# Mutating an antibody Fv against a bacterial glutaredoxin

The starting design is an antibody Fv whose heavy chain rests on the helices of a bacterial glutaredoxin while its light chain reaches the neighboring loops. The structures and binding outcomes here are all predictions, with no experimental measurements behind them.

Target: MKDNYIYCSDTCPFCQRAYQLLEKRGVSFKKRHVKTQNDWDEVAEKTNRNTVPQIFINGTHIGGFDDLVAADQSGKLSKILNG

Starting design: VH: EVQLVQSGAEVKKPGASVKVSCKASGYTITSYGIYWVRQAPGQGLEWIGEIIAVIDSLNFNEKFKSRATLTVDTSTSTAYLELSSLRSEDTAVYYCARESENDYWGQGTLVTVSS VL: DIQMTQSPSSLSASVGDRVTITCKASQNIDIWLAWFQQKPGKAPKGLIRSQYGLQSGVPSRFSGSGSGTDFTLTISSLQPEDFATYYCQQYSWNTITFGQGTKVEIK

In silico complex, binder last:
């Protein structure tokens, strides 16, 4: 099952911006809070990255907030959402 | 290459307004937050506010919130800071900056407020 | 509001010295701290932004550490071009606050 979710933390400013962009586009998503080393290991396994946010849309790893903005502006995000 | 180029120096009287421009090149201006900082002579850096156009986000230092207006004109790739009701204490160099993994700064705009 | 307090306000050191500058936040900002360098008459230059580490083109002698409220910028071997004022910046949540700055002078 393909879900929209964000690896995130409560204090991360770029995470807040990612939420706002997805909400503005009418995209629902789940927050996966990254708190423990096991959470960070999961982020590394799924993304090969050690940063938050890490955004997944319909099973596709978009990247961080800058990657989300790029995908939104290029039309790639719309394609992933509708595909 | 990413560049932020600001408008030239301004001399204003107390009570006037000033509008500083920040033209972005090398990227799409709406993609990143633009924040504004000022530096009075011999003083440190003071944040004024930030605009993130892609999400319609505006955030201000409470000190400036009633007098500062931040806008972005996407057709000219230019961000603006307007500061009203100027006082002599507003004399400073005003900078725009792009908030991202690597920071980019405009060259600064001297605004002098004197009677 | 989150206040950032740097220490010292200024320091003098010799080329080759290890220099540390501290920055204290008035409340927990997690890791969301950045460091900037400014030379007279120039715009600030980004050095470090928390989880991203060193910004592009910044020499490896610069490093940042800390989390919560206590943060440190270290210059492992001071060079003549490091003669500048250094600022910390918190960017937790929806505000930005700078420390008051630390002027580094070379003896």
């Amino acid at each position: 099952m393909k879900d929209n979710y964000i690896y995130c933390s409560d204090t991360c400013p770029f995470c807040q911006r990612a939420y706002q962009l997805l909400e503005k586009r009418g995209v629902s998503f789940k927050k996966r809070h990254v708190k423990t080393q096991n959470d960070w290991d999961e982020v590394a396994e799924k993304t090969n990255r050690n940063t938050v946010p890490q955004i997944f849309i319909n099973g596709t790893h978009i990247g961080g907030f800058d990657d989300l903005v790029a995908a939104d502006q290029s039309g790639k995000l719309s394609k992933i959402l509708n595909g | 290459e990413v560049q932020l180029v600001q408008s030239g120096a301004e001399v204003k009287k107390p009570g006037a307004s000033v509008k500083v421009s920040c033209k972005a090149s090398g990227y799409t201006i709406t993609s990143y937050g633009i924040y504004w900082v000022r530096q009075a002579p011999g003083q440190g850096l003071e944040w004024i506010g930030e605009i993130i156009a892609v999400i319609d986000s505006l955030n201000f230092n409470e000190k400036f919130k009633s007098r500062a207006t931040l806008t972005v004109d996407t057709s000219t790739s230019t961000a603006y800071l307007e500061l009203s009701s100027l006082r002599s204490e507003d004399t400073a160099v005003y900078y725009c900056a792009r908030e991202s993994e690597n920071d980019y700064w405009g060259q600064g705009t001297l605004v002098t407020v004197s009677s | 509001d989150i206040q950032m307090t740097q220490s010292p306000s200024s320091l003098s050191a010799s080329v080759g010295d290890r220099v540390t500058i501290t920055c204290k936040a008035s409340q927990n900002i997690d890791i969301w701290l950045a460091w900037f360098q400014q030379k007279p008459g120039k715009a600030p230059k980004g050095l470090i932004r928390s989880q991203y580490g060193l910004q592009s083109g910044v020499p490896s002698r610069f490093s940042g550490s800390g989390s919560g409220t206590d943060f440190t910028l270290t210059i492992s071997s001071l060079q003549p071009e490091d003669f500048a004022t250094y600022y910390c910046q918190q960017y937790s949540w929806n505000t930005i606050t700078f420390g008051q700055g630390t002027k580094v002078e070379i003896k």

H: and L: mark the binder's heavy and light chains, each numbered sequentially; unprefixed residues belong to the target. H:Glu50 and H:Glu99 form salt bridges with Arg17, H:Ile55 lies along the same helix, and L:Trp32 covers Thr11, Cys12 and Pro13. Each variant is made from the current lead, initially this design, and its mutations carry forward only if it takes the lead.

## H:Tyr32 to Phe, H:Glu50 to Asp, H:Val54 to Ser, H:Ile55 to Val

H:Tyr32 touches Asp66, H:Glu50 pairs with Arg17, the H:Val54 backbone hydrogen-bonds to Lys24, and H:Ile55 covers Arg17, Gln20 and Leu21. After these mutations, is predicted binding more or less avid?

Far less avid, it seems. No reliable pose emerges, though shortening several side chains may loosen the fit.

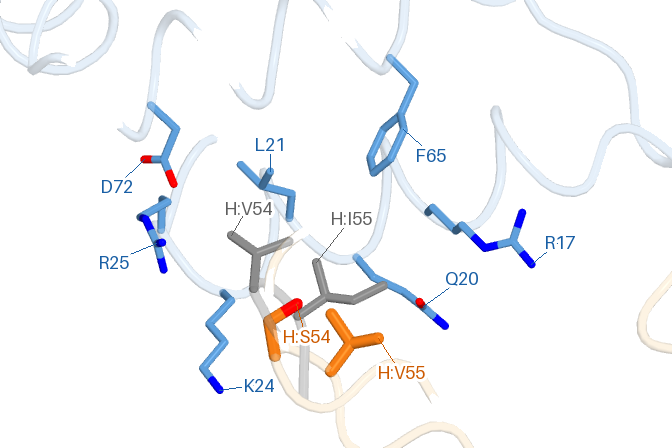
H:Ile55 to Val and H:Val54 to Ser near Arg17, Leu21 and Lys24, with old side chains gray, new ones orange and target residues blue. Dashes in these pictures mark polar contacts in a single prediction; the text counts only contacts that most of the models share.

## H:Ile55 to Trp, H:Glu99 to Gln, H:Ser100 to Tyr

H:Ile55 lies on the Arg17 helix, H:Glu99 meets Phe14 and Arg17, and H:Ser100 grazes Asp66. Do these mutations weaken predicted binding?

Yes, greatly. The binder's placement becomes uncertain. Bulky rings may crowd the site, and glutamine cannot form a salt bridge.

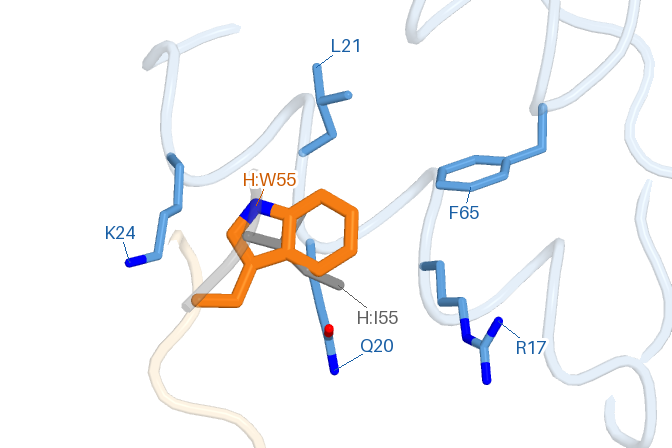
H:Ile55 to Trp beside Arg17, Gln20 and Leu21.

## H:Asp56 to Met, L:Trp32 to Ser, L:Ser92 to Thr

H:Asp56 pairs with Lys24, L:Trp32 covers and hydrogen-bonds to Thr11, and L:Ser92 has no lasting contact. Suppose these mutations are introduced. What happens to binding?

It is predicted to weaken sharply, with no dependable pose. Losing tryptophan's broad ring is one plausible cause.

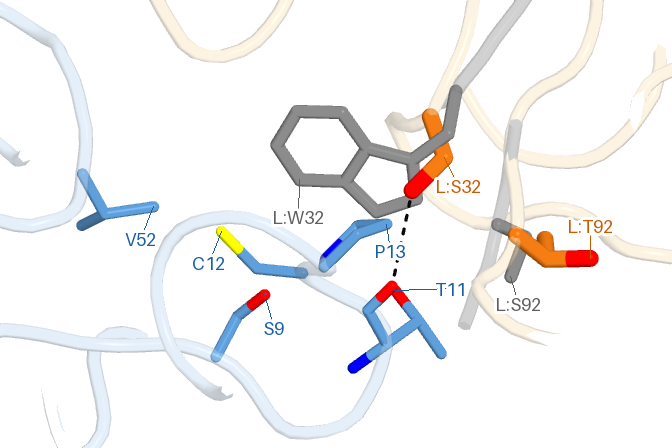
L:Trp32 to Ser and L:Ser92 to Thr near Thr11, Cys12 and Pro13.

## H:Glu50 to Arg, H:Ile52 to Phe

H:Glu50 pairs with Arg17, and H:Ile52 leans against it. After these mutations, is modelled binding more or less avid?

Apparently neither. H:Arg50 puts positive charge near Arg17, H:Phe52 touches Arg17 and Phe65, and H:Glu99 leaves Phe14. The added aromatic packing may offset the repulsion.

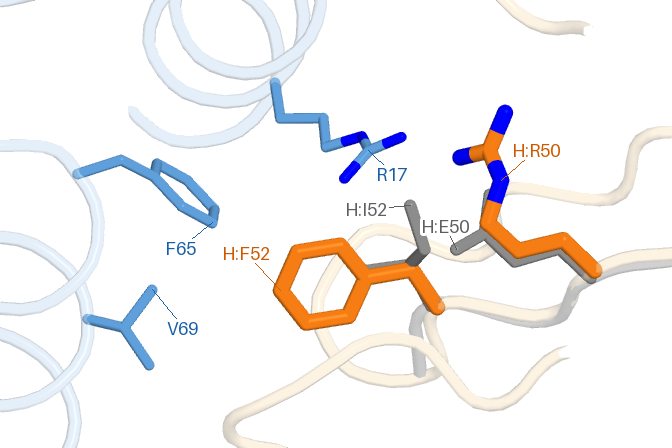
H:Ile52 to Phe and H:Glu50 to Arg near Arg17 and Phe65.

## H:Ala53 to Leu, H:Ile55 to Thr, H:Glu99 to Ile, H:Ser100 to Gly

H:Ala53 grazes Lys24 and H:Ser100 grazes Asp66, while H:Ile55 and H:Glu99 both engage Arg17. Do these mutations weaken predicted binding?

Yes, they do. The pose is unresolved, but losing both hydrophobic surface and an acid around Arg17 could be responsible.

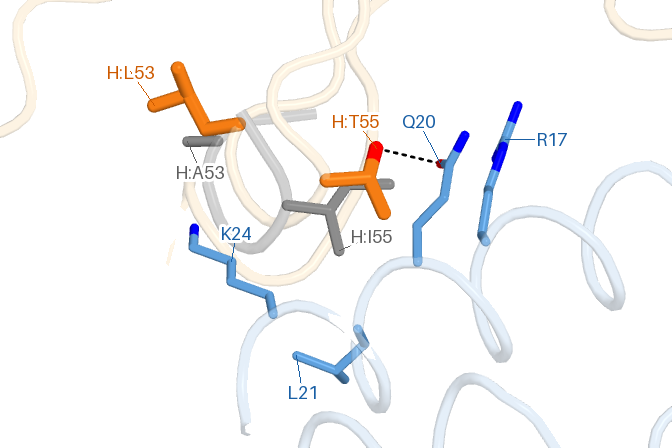
H:Ile55 to Thr and H:Ala53 to Leu near Arg17, Leu21 and Lys24.

## H:Val54 to Tyr, H:Glu99 to Asp, L:Gln51 to Arg, L:Tyr52 to Arg

The H:Val54 backbone bonds to Lys24, H:Glu99 pairs with Arg17, L:Gln51 hydrogen-bonds to the Val52 backbone, and L:Tyr52 touches Phe14. Suppose all are mutated. What happens?

Predicted binding weakens. H:Tyr54 gains packing and a hydrogen bond to Asp72, and H:Asp99 keeps the salt bridge. However, neither arginine finds a firm partner, L:Asp30 loses packing against Thr11, and L:Trp32 leaves Pro13. The light-chain losses probably outweigh the gains.

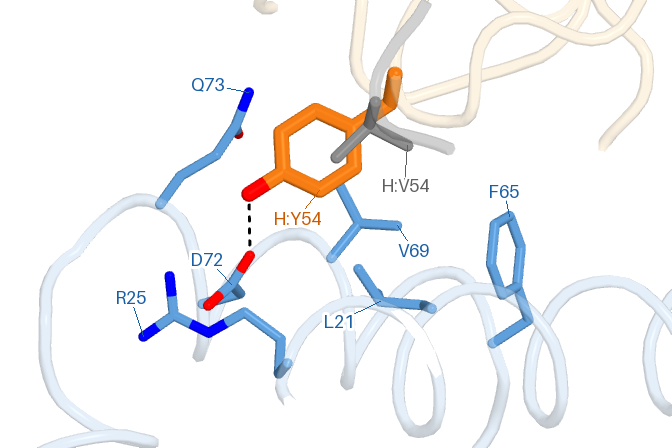
H:Val54 to Tyr among Leu21, Val69, Asp72 and Gln73.

## H:Ser57 to Pro, L:Ser92 to Arg

Neither serine consistently touches the target. After these mutations, is computed binding more or less avid?

It looks unchanged. H:Pro57 stays clear, L:Arg92 reaches Thr11 and H:Ile52 gains Phe65, but H:Asp56 loses its salt bridge to Lys24. These changes may cancel.

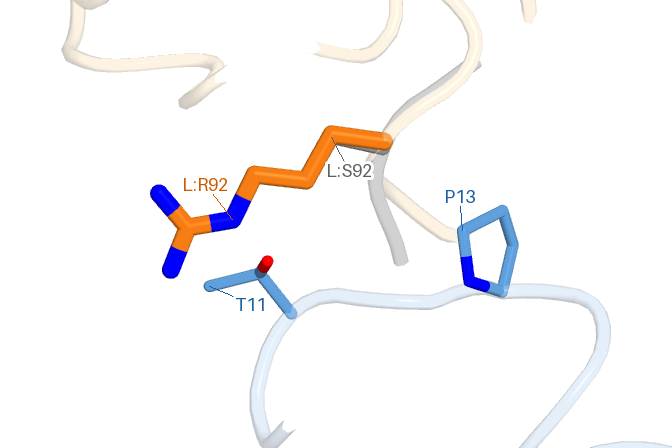
L:Ser92 to Arg near Thr11 and Pro13.

## H:Ala53 to Leu, H:Ser57 to Thr, L:Tyr52 to Leu, L:Ile96 to Lys

H:Ala53 grazes Lys24 and L:Tyr52 rests on Phe14; the others lack stable contacts. Do these mutations weaken predicted binding?

No, they strengthen it, and this variant becomes the current lead. L:Leu52 settles against Thr51 and H:Val54 gains Leu21, while H:Leu53 and H:Thr57 only brush the target. Better packing may help, but L:Lys96 sits near the similarly charged Arg17, so the contacts explain the gain poorly.

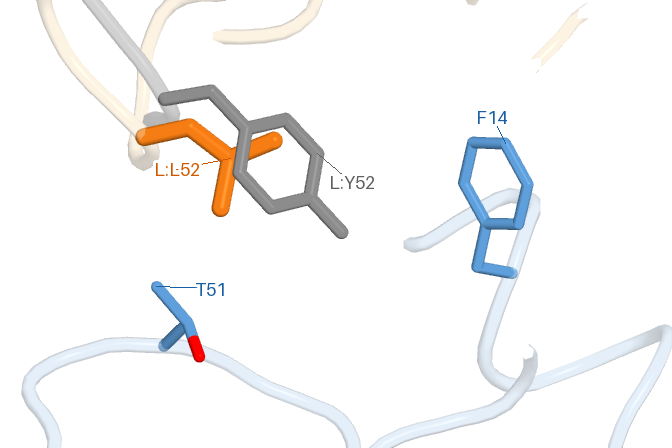
L:Tyr52 to Leu near Phe14 and Thr51.

## H:Leu53 to Ala, H:Glu101 to Arg, L:Lys96 to Ile

H:Leu53 brushes Lys24, while H:Glu101 and L:Lys96 face like charges at Asp66 and Arg17, respectively. Suppose these mutations are made. What happens to binding?

It is expected to weaken. H:Arg101 only grazes Asp66, the reverted residues make no lasting contact, and H:Val54 leaves Leu21. With like-charge pairs removed and contacts gained elsewhere, the decline has no clear explanation.

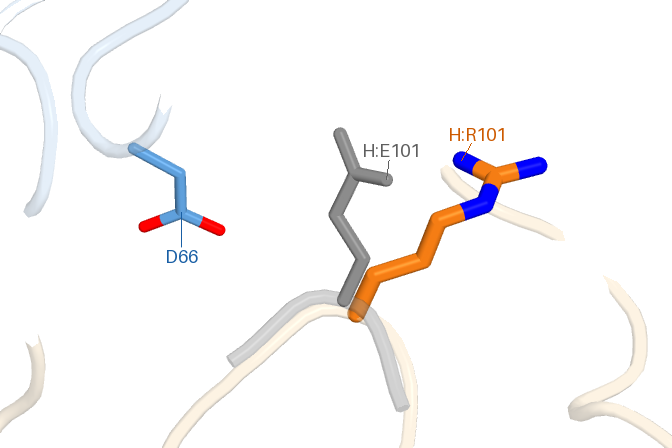
H:Glu101 to Arg beside Asp66.

## H:Val54 to Ile, H:Ile55 to Val, H:Glu101 to Gln

H:Val54 touches Leu21 and Val69, H:Ile55 spans Arg17, Gln20 and Leu21, and H:Glu101 lies near Asp66. After these mutations, is predicted binding more or less avid?

Much less avid, it seems. H:Ile54 preserves its contacts and H:Gln101 engages Asp66, but the shorter H:Val55 no longer reaches Arg17. That loss may matter, though it hardly explains so large a drop.

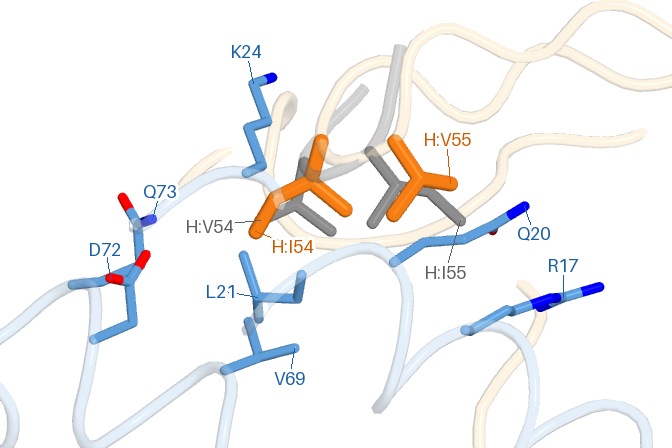
H:Val54 to Ile and H:Ile55 to Val near Arg17, Leu21 and Val69.

## H:Ile55 to Asp, H:Glu101 to Ile

H:Ile55 lies against the Arg17 helix, and H:Glu101 neighbors Asp66. Do these mutations weaken modelled binding?

Yes, severely, leaving no trustworthy pose. Although Arg17 is nearby, aspartate probably suits a spot against the hydrophobic Leu21 poorly.

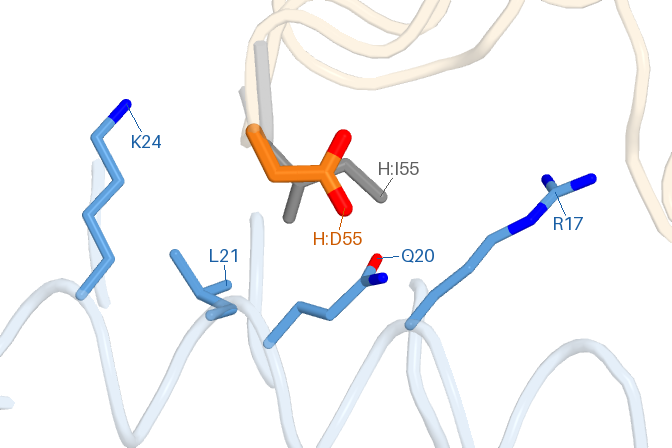
H:Ile55 to Asp, overlaid on the current lead's pose, near Arg17, Gln20 and Leu21.

## H:Ser31 to Pro, H:Asp56 to Arg, L:Leu52 to Gly, L:Tyr91 to Leu

H:Ser31 hydrogen-bonds to Gln73, H:Asp56 pairs with Lys24, L:Leu52 touches Thr51, and L:Tyr91 meets Pro13 and Phe14. Suppose all are mutated. What happens?

Predicted binding falls steeply, and the binder cannot be placed reliably. Reversing the charge beside Lys24, constraining a loop with proline and removing packing could all contribute.

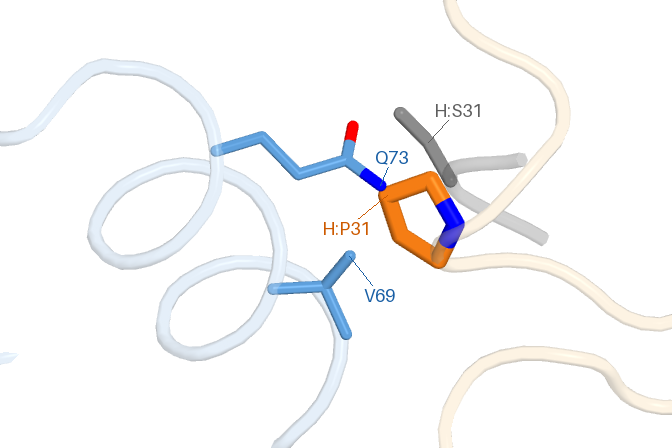
H:Ser31 to Pro, overlaid on the current lead's pose, near Val69 and Gln73.

## H:Thr57 to Val, L:Gln51 to Asp, L:Tyr91 to Leu

H:Thr57 brushes Gln20, L:Gln51 engages Thr51 and Val52, and L:Tyr91 covers Pro13 and Phe14. After these mutations, is predicted binding more or less avid?

Apparently neither. The new side chains make only glancing contacts, and H:Glu99 leaves Phe14. Neighbors may compensate: L:Trp32 and L:Arg49 take up Phe14, and the H:Glu101 backbone bonds to Asp66.

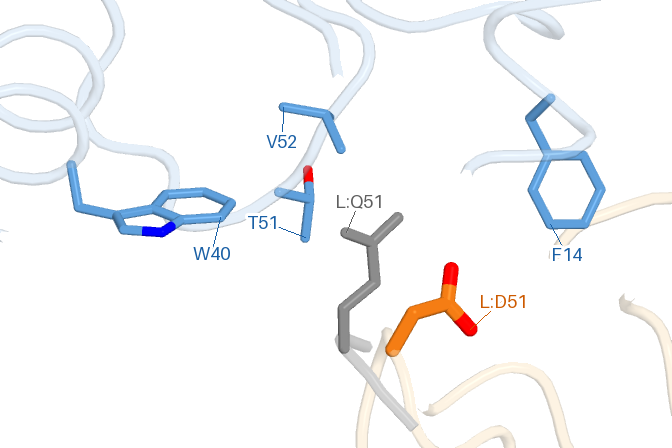
L:Gln51 to Asp near Phe14, Thr51 and Val52.

## H:Thr30 to Arg, H:Tyr32 to Phe, H:Glu99 to Phe, L:Leu52 to Ile

H:Thr30 hydrogen-bonds to Gln73, H:Tyr32 touches Asp66, H:Glu99 pairs with Arg17, and L:Leu52 meets Thr51. Do these mutations weaken computed binding?

Yes, by a wide margin. Both phenylalanines find packing, but H:Arg30 loses Gln73, H:Phe99 cannot form the salt bridge, and H:Val54, H:Ile55 and L:Ile52 loosen. Nonpolar contact seems a poor substitute for these polar pairings.

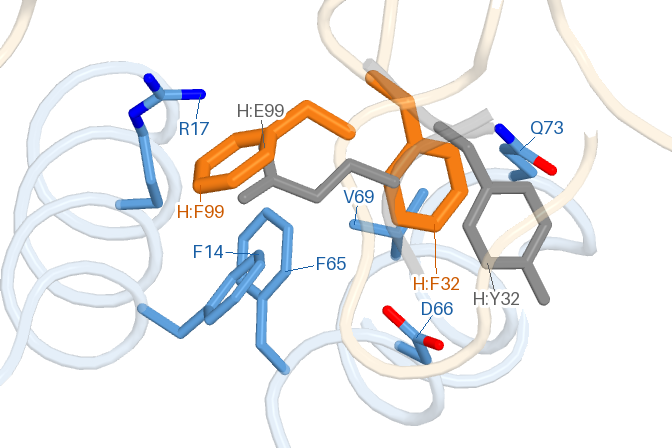
H:Tyr32 to Phe and H:Glu99 to Phe near Phe14, Arg17, Phe65 and Asp66.

## L:Trp32 to Phe, L:Gln51 to Trp

L:Trp32 hydrogen-bonds to Thr11, and L:Gln51 to the Val52 backbone. Suppose both mutations are introduced. What happens to binding?

It is predicted to weaken greatly. L:Phe32 keeps the packing and L:Trp51 reaches Trp40, but those hydrogen bonds vanish. Since an earlier variant tolerates losing the Val52 bond, suspicion falls on the missing indole NH or the bulk of L:Trp51.

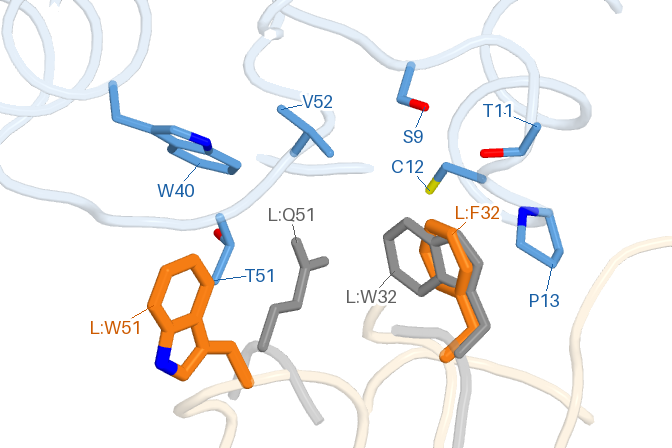
L:Trp32 to Phe and L:Gln51 to Trp near Thr11, Pro13, Trp40 and Val52.

## H:Tyr32 to Lys, H:Gly33 to Ala, L:Ser92 to Val

H:Tyr32 rests against Asp66; the others make no persistent contact. After these mutations, is predicted binding more or less avid?

More avid, it seems, making this variant the current lead. H:Lys32 forms a salt bridge with Asp66, H:Ala33 grazes Arg17, and L:Val92 meets Thr11. Giving the acid a positive partner probably helps, though its effect is not isolated.

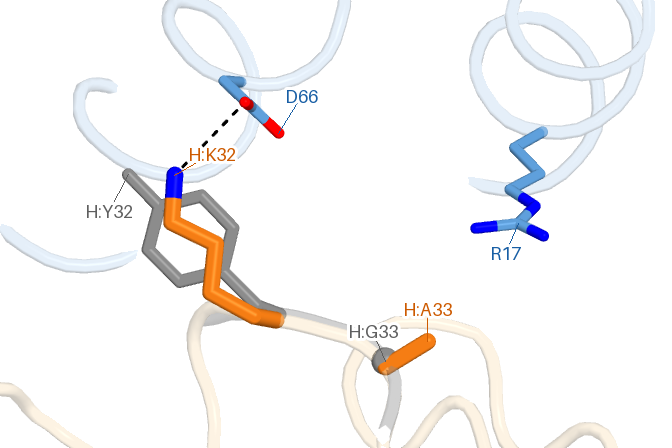
H:Tyr32 to Lys and H:Gly33 to Ala near Asp66 and Arg17.

## H:Thr28 to Asn, L:Trp93 to Ser

Neither residue keeps contact with the target. Do these mutations weaken predicted binding?

No, they strengthen it, and this variant becomes the current lead. H:Asn28 hydrogen-bonds to Gln73, while L:Ser93 stays clear. H:Thr30 loses its backbone bond to Gln73 and H:Val54 leaves Leu21, so the new amide pairing may be only part of the reason.

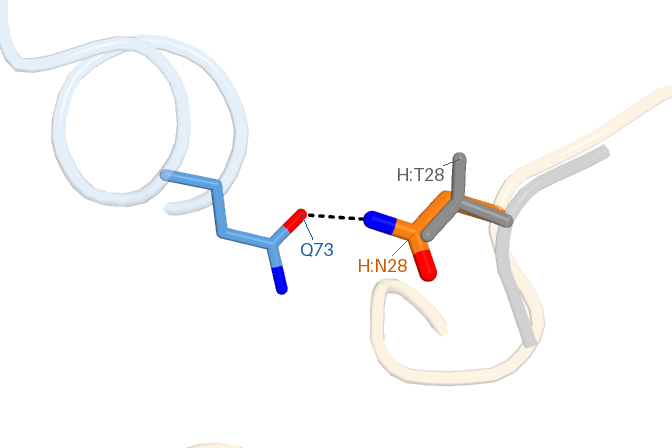
H:Thr28 to Asn beside Gln73.

## What this target wants from a binder

That last variant is the best overall and is predicted to bind far better than the start, with a confidently modelled interface. It carries H:Asn28, H:Lys32, H:Ala33, H:Leu53, H:Thr57, L:Leu52, L:Val92, L:Ser93 and L:Lys96.

Final design: VH: EVQLVQSGAEVKKPGASVKVSCKASGYNITSKAIYWVRQAPGQGLEWIGEIILVIDTLNFNEKFKSRATLTVDTSTSTAYLELSSLRSEDTAVYYCARESENDYWGQGTLVTVSS VL: DIQMTQSPSSLSASVGDRVTITCKASQNIDIWLAWFQQKPGKAPKGLIRSQLGLQSGVPSRFSGSGSGTDFTLTISSLQPEDFATYYCQQYVSNTKTFGQGTKVEIK

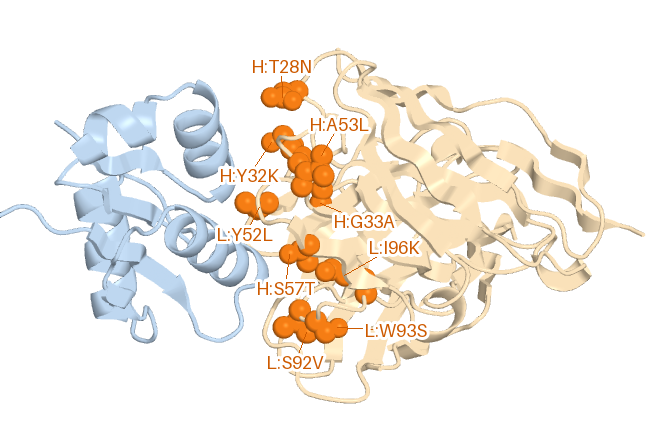
The final complex, with the target pale blue, the binder pale orange and side chains that differ from the start as orange spheres.

The predictions favor a hydrophobic isoleucine at H:55 along Arg17, Gln20 and Leu21, an acid at H:99 facing Arg17, and a tryptophan at L:32 that both covers and hydrogen-bonds to Thr11. Every variant altering one of these fares worse, although mutations always come in groups, so individual roles remain inferences.

Around that core, the predictions favor complementary partners: lysine at H:32 for Asp66, aspartate at H:56 for Lys24, and small hydrogen-bonding side chains at H:28 and H:30 for Gln73. H:50, H:52 and H:57 appear more forgiving.

They argue against resizing H:Ile55 or making it polar, neutralizing H:Glu99, shrinking L:Trp32, or putting large side chains at L:51. Nor do they reward removing every like-charge pair, since all variants replacing H:Glu101 fare worse and the best design keeps L:Lys96 beside Arg17.